# Fitting a helical minibinder to an Ig-like domain of Brother of CDO

The face of a β-sheet offers a binder little to reach into. At this site on the Ig-like C2-type domain of human Brother of CDO, aliphatic side chains lie among threonines and polar loops, so the problem was to cover nonpolar surface without stranding polar groups away from water.

Target sequence: PQVTVQPASTVQKPGGTVILGCVVEPPRMNVTWRLNGKELNGSDDALGVLITHGTLVITALNNHTVGRYQCVARMPAGAVASVPATVT

Starting minibinder, 76 residues: SSYEKAMEQFKRKMRLNPAEHRDMVKVIKKFYRKKSKSNLRMLLRMLEFLDNNFLHKDPGLRKEAKETIEEIKKML

The two are predicted to dock like this:
Amino acid sequence: PQVTVQPASTVQKPGGTVILGCVVEPPRMNVTWRLNGKELNGSDDALGVLITHGTLVITALNNHTVGRYQCVARMPAGAVASVPATVT
Amino acid sequence: SSYEKAMEQFKRKMRLNPAEHRDMVKVIKKFYRKKSKSNLRMLLRMLEFLDNNFLHKDPGLRKEAKETIEEIKKML
């Protein structure tokens, strides 16, 4: 698999919305997201993160959701991670 | 502004990856009720963009999106 559009680094005020997207090939690959190297387990309402298979939305930025984000495209033979996007 | 930059990224992603439309409507529908008014305004813009540009050929999904839009408007 390959990441063809990288997520973009973003600066946002506390409480503001951040949207990160990636595009992978082949399309509809299993895509997950990491924050600071730790895999996020899907959408997390308590953390304020909404995840689809290629888009991550931070609804209200806070100290727990700043950091380095990567989307990860996976297949049985291996995985490819995007260039990190810094959210501050 | 950072708000407008976020919308530009959203619009680009939705244009590039039509498979996301359904998932995005479903995720917003699942989580909108407990968001602040400023977050709700952002979610509303996202849904209206999808409704105006992409959902016309999927009447069931469009109905879900429009119902959620109406609910969010009542909360604002």
């Amino acid at each position: 698999p390959q990441v063809t559009v990288q997520p973009a680094s973003t600066v946002q005020k506390p409480g503001g919305t951040v949207i990160l997207g990636c595009v992978v090939e082949p399309p509809r690959m299993n895509v997950t997201w990491r924050l600071n190297g730790k895999e996020l387990n899907g959408s997390d309402d308590a953390l304020g993160v909404l995840i689809t298979h290629g888009t991550l939305v931070i609804t209200a930025l806070n100290n727990h959701t700043v950091g380095r984000y990567q989307c990860v495209a996976r297949m049985p033979a291996g995985a490819v991670a995007s260039v990190p996007a810094t959210v501050t | 502004s950072s708000y407008e930059k976020a919308m530009e990224q959203f619009k680009r992603k939705m244009r590039l990856n039509p498979a996301e439309h359904r998932d995005m409507v479903k995720v917003i529908k699942k989580f909108y009720r407990k968001k602040s008014k400023s977050n709700l305004r952002m979610l509303l813009r996202m849904l209206e963009f999808l409704d105006n540009n992409f959902l016309h050929k999927d009447p069931g999904l469009r109905k879900e999106a429009k119902e959620t839009i109406e609910e969010i408007k009542k909360m604002l």

All structures and binding outcomes here were computed, and none was measured in an assay.

In the starting model, binder helix 1 lay over target Ile19, Gly21 and Cys22, and helix 2 ran from target Thr55 and Thr52 past Leu50 to Asp45. The following loop and helix 3 reached target Asp45, Thr59, Thr17 and Ile19. A script chose the mutations, all in the binder, and each candidate was compared with the baseline, the best design up to that point.

## 1. Tyr3 to Asp

With Tyr3 to Asp on the binder, predicted binding rose sharply, and this candidate became the baseline. The helix 1 tyrosine had only grazed target Gln12, whereas aspartate hydrogen-bonded to it, a compact acceptor probably suiting that amide better. Binder Gln9 also gained contact with target Ile19, while binder Glu20 lost a bond to the target Gly54 backbone.

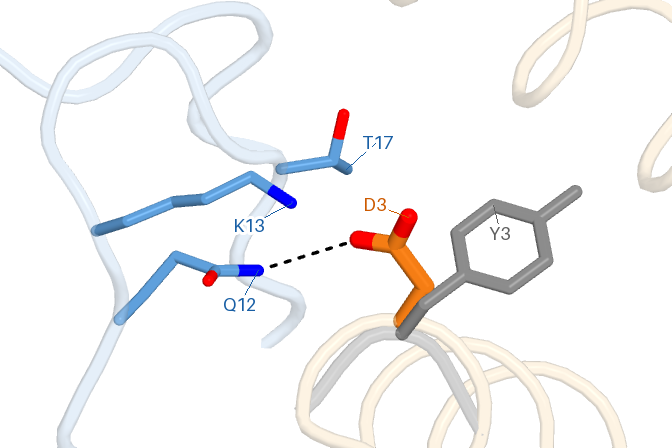
Tyr3 to Asp, with the old side chain gray, the new one orange, and target Gln12, Lys13 and Thr17 blue. In every panel, a dashed line is a polar contact in that particular model; only those that persist from model to model count as bonds in the text.

## 2. Glu20 to Asn

When Glu20 to Asn was introduced, predicted binding declined steeply. From helix 2, glutamate had hydrogen-bonded to target Thr52 and Thr55. The candidate could not be placed reliably, so it is only an inference that a shorter, neutral side chain failed to span both hydroxyls.

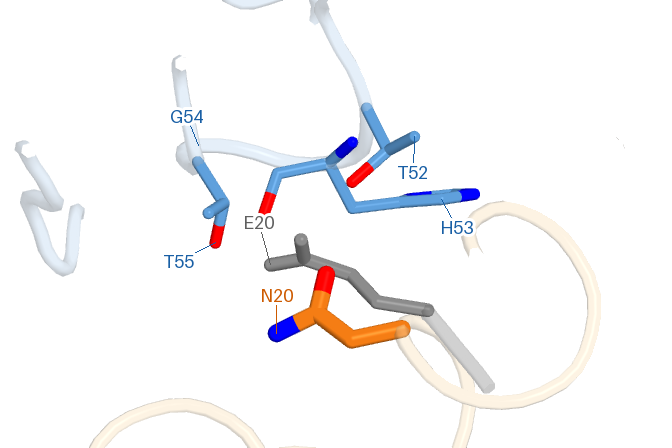
Glu20 to Asn beside target Thr52, His53, Gly54 and Thr55.

## 3. Leu16 to Met and Lys35 to Thr

Owing to Leu16 to Met and Lys35 to Thr together, the modelled complex weakened greatly and had no dependable pose. Leu16 had rested against target Val23, and Lys35, in the binder loop, had formed a salt bridge with target Asp45. Threonine cannot supply that charge, but either mutation could have contributed.

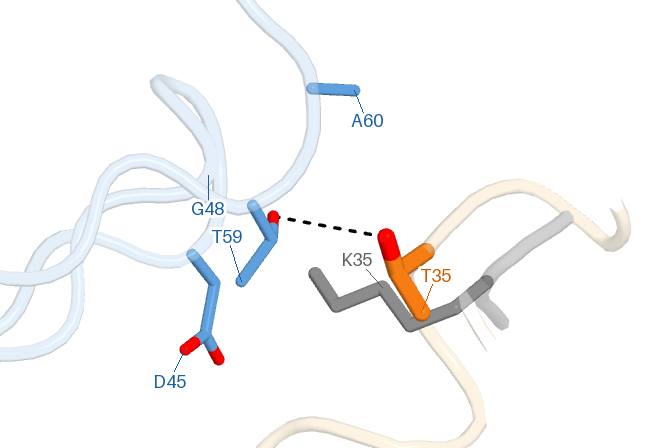
Lys35 to Thr with target Asp45, Gly48, Thr59 and Ala60.

## 4. Met42 to Gln

Met42 to Gln seemed to hurt predicted binding badly. Both side chains lay against target Thr17 from helix 3, and the only contact lost was between binder Gln9 and target Ile19. So small a change did not explain the size of the drop.

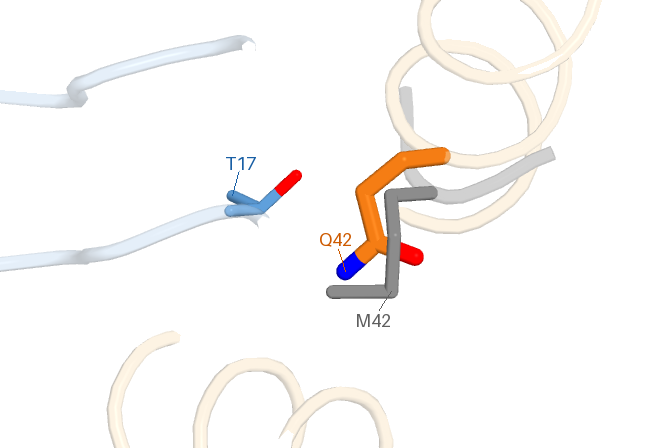
Met42 to Gln next to target Thr17.

## 5. Leu16 to Gly and Glu20 to Tyr

With Leu16 to Gly and Glu20 to Tyr, computed binding fell far below the baseline, and no trustworthy pose emerged. Glycine removed the side chain touching target Val23 and may have loosened helix 1. Tyrosine put a bulky ring where a carboxylate had engaged target Thr52 and Thr55. Their effects could not be separated.

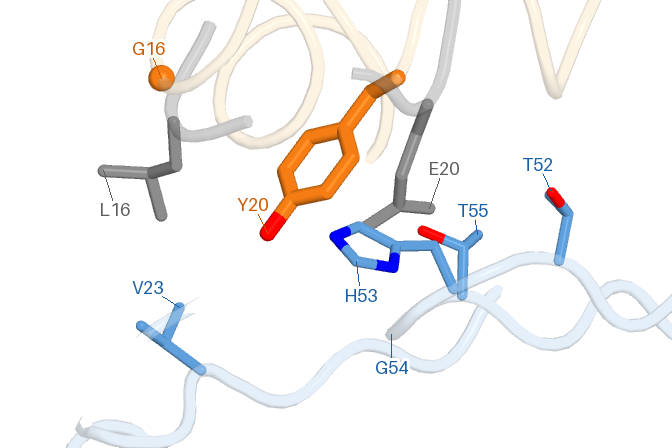
Leu16 to Gly and Glu20 to Tyr with target Val23 and Thr52 through Thr55.

## 6. Ala6 to Arg

When Ala6 to Arg entered the baseline, predicted binding dropped heavily. The helix 1 alanine had sat just within reach of target Thr17 and Ile19. Arginine may have been too large for that gap, although its placement was too uncertain to show a clash.

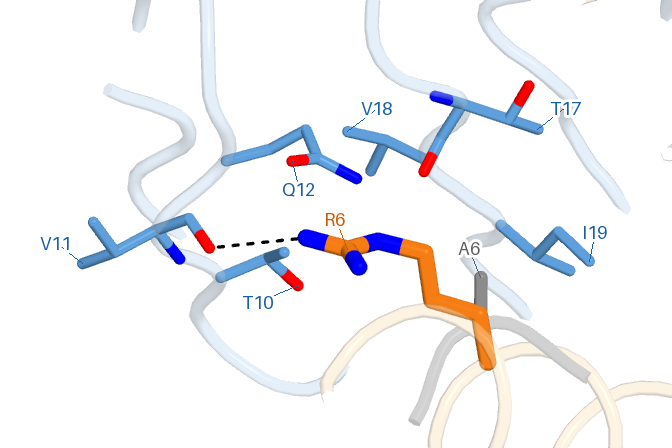
Ala6 to Arg near target Gln12, Thr17 and Ile19.

## 7. Met42 to His and Met46 to Tyr

Met42 to His with Met46 to Tyr left the modelled complex much weaker, without a convincing pose. Met42 had covered target Thr17, and Met46 target Ile19 and Val57. Rigid rings may fit these branched residues less readily than flexible methionines, but neither mutation was tested alone.

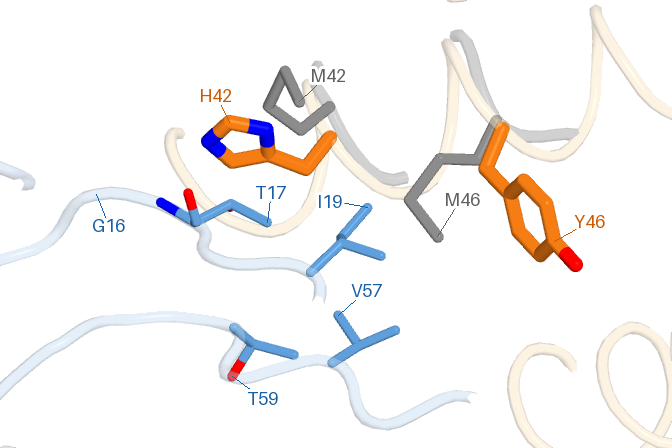
Met42 to His and Met46 to Tyr, laid onto the earlier design's pose, with target Thr17, Ile19 and Val57.

## 8. Ser38 to Lys

Ser38 to Lys appeared to help predicted binding and was carried forward. Serine had made no lasting contact from helix 3, while lysine brushed target Gly15 and Gly16. Binder Asp3 also gained a hydrogen bond to the target Thr17 backbone. A long, amine-tipped side chain plausibly suited the accessible carbonyls of a glycine loop.

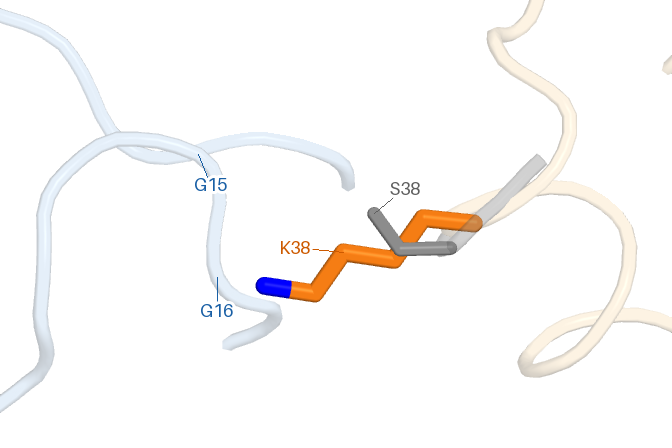
Ser38 to Lys beside target Gly15 and Gly16.

## 9. Lys35 to Met

With Lys35 to Met on the binder, predicted binding went far down. Methionine kept the contact with target Thr59 but lost the salt bridge to target Asp45, suggesting that the charge mattered. Binder Lys34 took over the bridge without rescuing the candidate, and helix 1 lost contacts with target Val11, Gln12 and Thr17.

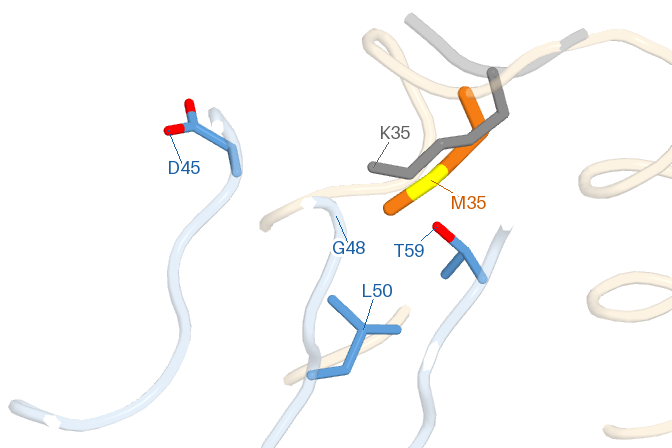
Lys35 to Met among target Asp45, Gly48, Leu50 and Thr59.

## 10. Lys13 to Leu and Asn39 to Glu

When Lys13 to Leu and Asn39 to Glu were introduced, predicted binding improved, and both joined the baseline. Lys13 had stretched from helix 1 across target Gly21 to Val23, Gly54 and Thr55, whereas leucine touched only Gly21. On helix 3, Asn39 had bonded to the backbone of target Gly15 and Thr59; glutamate instead bonded to the Thr59 side chain and lay against Thr59 and Ala60. Binder Met24 also reached target Val57. Leucine may have avoided the cost of burying a charge, but neither mutation could claim the gain alone.

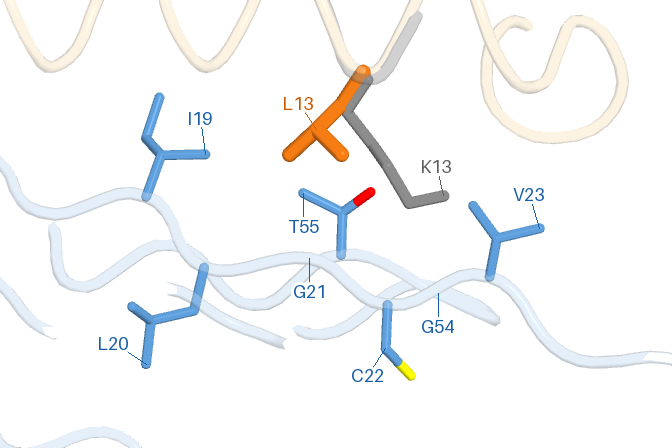
Lys13 to Leu with target Ile19 through Val23, Gly54 and Thr55.

## 11. Glu39 to Ile

After Glu39 to Ile, the modelled complex stayed about as strong, and the baseline kept glutamate. Isoleucine still covered target Thr59 and Ala60 but made no hydrogen bond. That bond was perhaps worth little, or was offset by nonpolar packing.

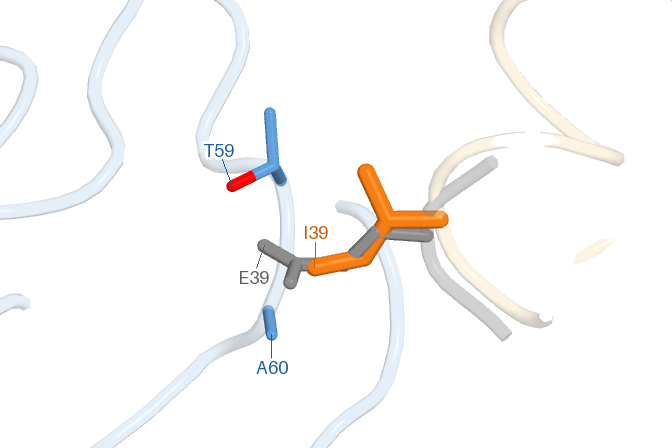
Glu39 to Ile beside target Thr59 and Ala60.

## 12. Gln9 to Met

Gln9 to Met seemed not to matter for predicted binding and was not retained. Either side chain leaned on target Ile19 from helix 1, so the amide was apparently dispensable. Added contacts, from binder Ser2 to the target Val11 backbone and binder Ala6 to target Ile19, brought no evident benefit.

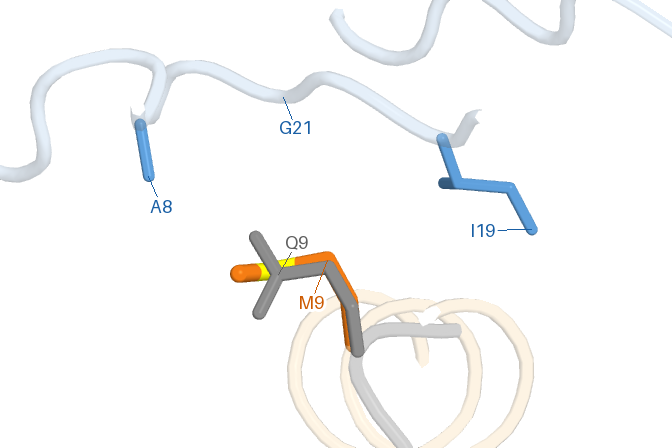
Gln9 to Met with target Ala8, Ile19 and Gly21.

## 13. Met42 to Asp

With Met42 to Asp, computed binding was level with the baseline, which stayed unchanged. Packing against target Thr17 gave way to a hydrogen bond with it, possibly an even trade. Glutamine had made no such bond and fared much worse, though in an earlier baseline.

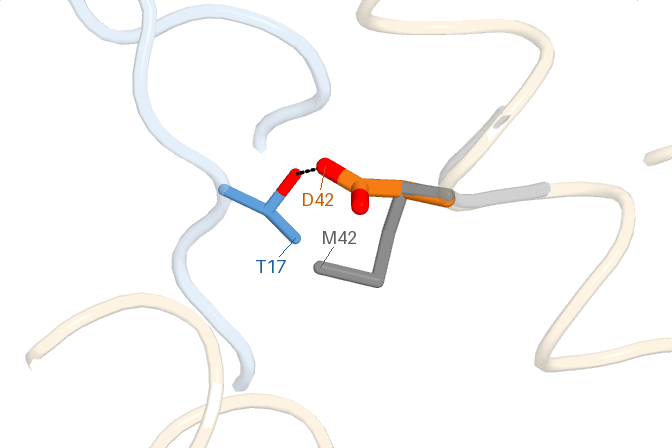
Met42 to Asp next to target Thr17.

## 14. Arg12 to Gln

When Arg12 to Gln was introduced, predicted binding held steady, and the mutation was set aside. Arginine had only skimmed target Val5, and glutamine made no persistent contact, as would fit a helix 1 position at the margin of the interface.

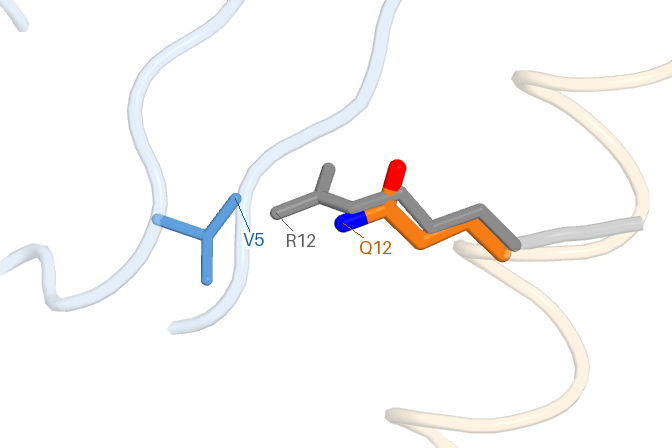
Arg12 to Gln near target Val5.

## 15. Phe31 to Ile and Glu39 to Arg

Owing to Phe31 to Ile and Glu39 to Arg, the modelled complex weakened severely. On helix 2, isoleucine kept the ring's contacts with target Asp45 and Leu50 but lost Ser43. Arginine hydrogen-bonded to target Thr17 and the Gly15 and Thr59 backbone. Meanwhile binder Glu20 lost its bond to the target Thr55 backbone, and binder Met24 left target Val57. The new bonds may have been outweighed by a poorer seating of helix 2.

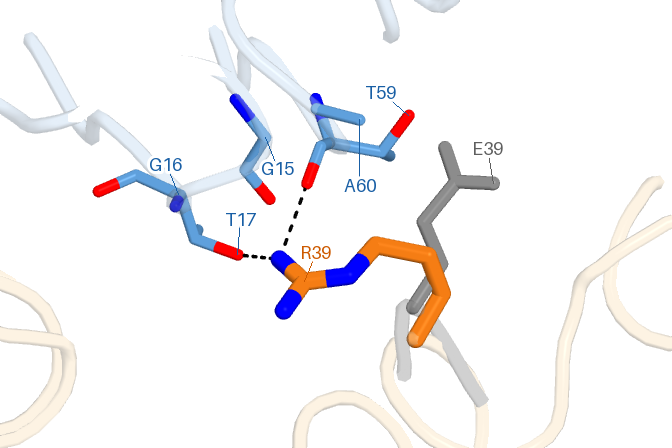
Glu39 to Arg with target Gly15, Thr17, Thr59 and Ala60.

## 16. Phe31 to Ser and Lys35 to Gln

Phe31 to Ser with Lys35 to Gln appeared to hurt predicted binding. Serine hydrogen-bonded to target Asp45 but gave up the ring's packing, including that on target Leu50. Glutamine bonded to target Thr59, leaving the Asp45 salt bridge to binder Lys34. These polar contacts apparently did not repay the combined loss of ring and charge.

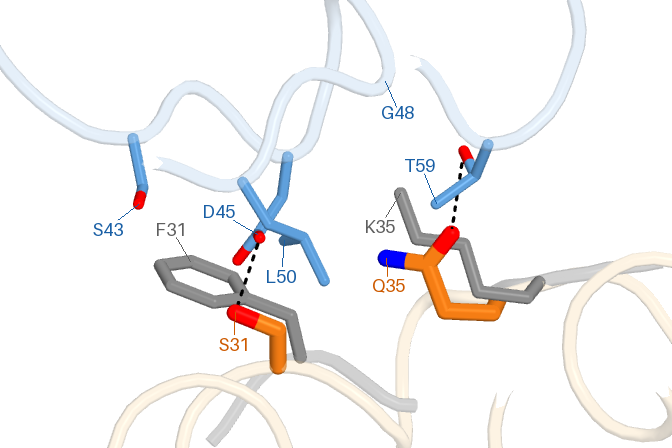
Phe31 to Ser and Lys35 to Gln with target Ser43, Asp45, Leu50 and Thr59.

## 17. Ser2 to Lys and Glu20 to His

With Ser2 to Lys and Glu20 to His, computed binding was down against the baseline. Lysine touched target Gln12 as serine had. Histidine kept a hydrogen bond to target Thr55 but lost those to Thr52 and the Gly54 and Thr55 backbone. That made binder position 20 the likelier cause, though it was not isolated here.

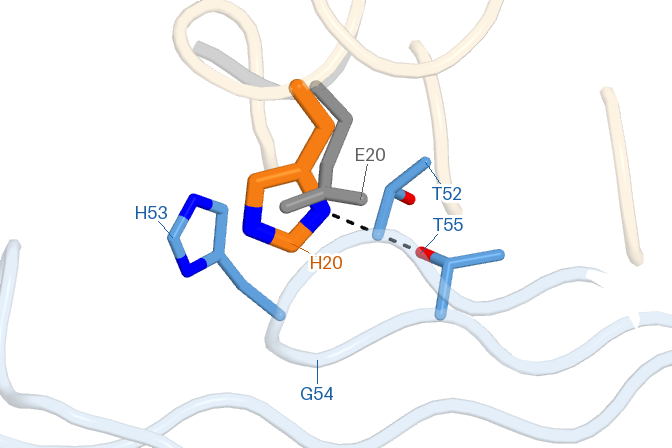
Glu20 to His beside target Thr52, His53, Gly54 and Thr55.

## 18. Asp3 to Thr and Glu39 to Lys

When Asp3 to Thr and Glu39 to Lys were introduced, predicted binding declined. Threonine lost aspartate's bonds to target Gln12 and the Thr17 backbone, while lysine lay against target Thr59 and Ala60 without glutamate's hydrogen bond. Since isoleucine had shed that bond harmlessly, losing Asp3 was a plausible cause, but the charge reversal could also have contributed.

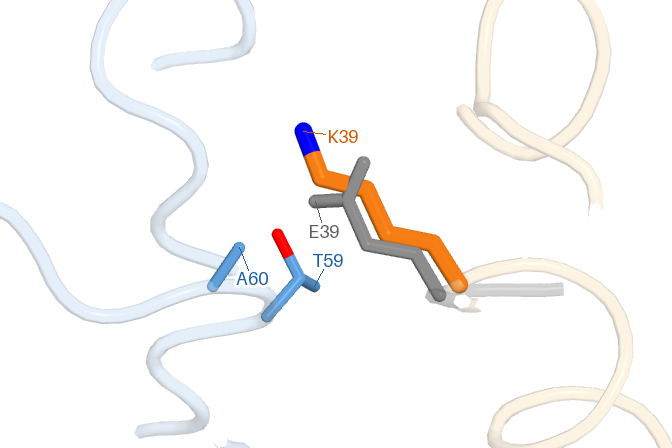
Glu39 to Lys beside target Thr59 and Ala60.

## 19. Val27 to Lys and Glu39 to Ser

Following Val27 to Lys and Glu39 to Ser, the modelled complex remained about as strong, and neither was kept. The helix 2 valine had touched target Leu50; lysine instead lay along target Thr52 and bonded to the Ile51 backbone. Serine bonded to the target Thr59 backbone but no longer reached Ala60. Gains and losses may have cancelled.

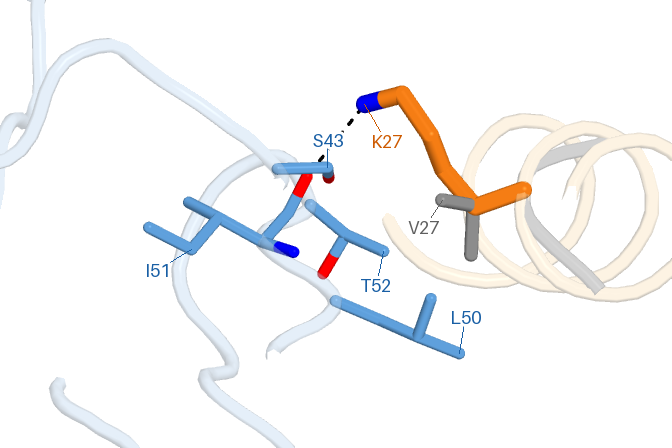
Val27 to Lys with target Ser43, Leu50, Ile51 and Thr52.

## The resulting design and the target's preferences

The best design overall was candidate 10, which carried Tyr3 to Asp, Lys13 to Leu, Ser38 to Lys and Asn39 to Glu. It ranked far above the start in predicted binding, with a confidently modelled interface.

Its sequence: SSDEKAMEQFKRLMRLNPAEHRDMVKVIKKFYRKKSKKELRMLLRMLEFLDNNFLHKDPGLRKEAKETIEEIKKML

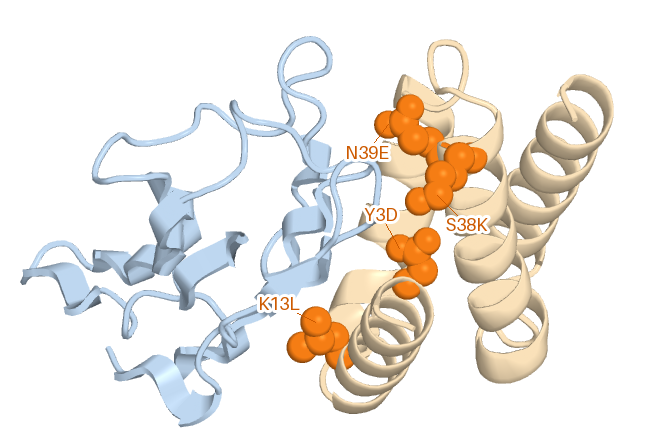
The whole final complex, with the target pale blue, the binder pale orange, and side chains that differ from the start as orange spheres.

The predictions favored three well-placed charged groups on the binder: Asp3 for target Gln12 and the Thr17 backbone, Glu20 for the target turn from Thr52 to Thr55, and Lys35 for target Asp45. Every candidate that replaced one of them fared worse, and single mutations supported each. Binder Lys38 also helped, and in the final model it bonded to the target Gly15 backbone.

Between these anchors, the favored design laid binder Phe10, Leu13, Met24, Phe31 and Met46 over target Ile19, Gly21, Leo50 and Val57. Nonpolar side chains seemed appropriate there, although none of these positions was varied alone. Binder positions 9, 12, 27 and 39 tolerated some change, and position 42 accepted methionine or aspartate but, in an earlier baseline, not glutamine.

The predictions argued for keeping binder position 6 small, since arginine fared badly, and, from paired mutations only, against rings at 42 and 46, a smaller residue at 31 or a positive charge at 39. Above all, they favored preserving the polar anchors and the packing between them over adding hydrogen bonds at their expense.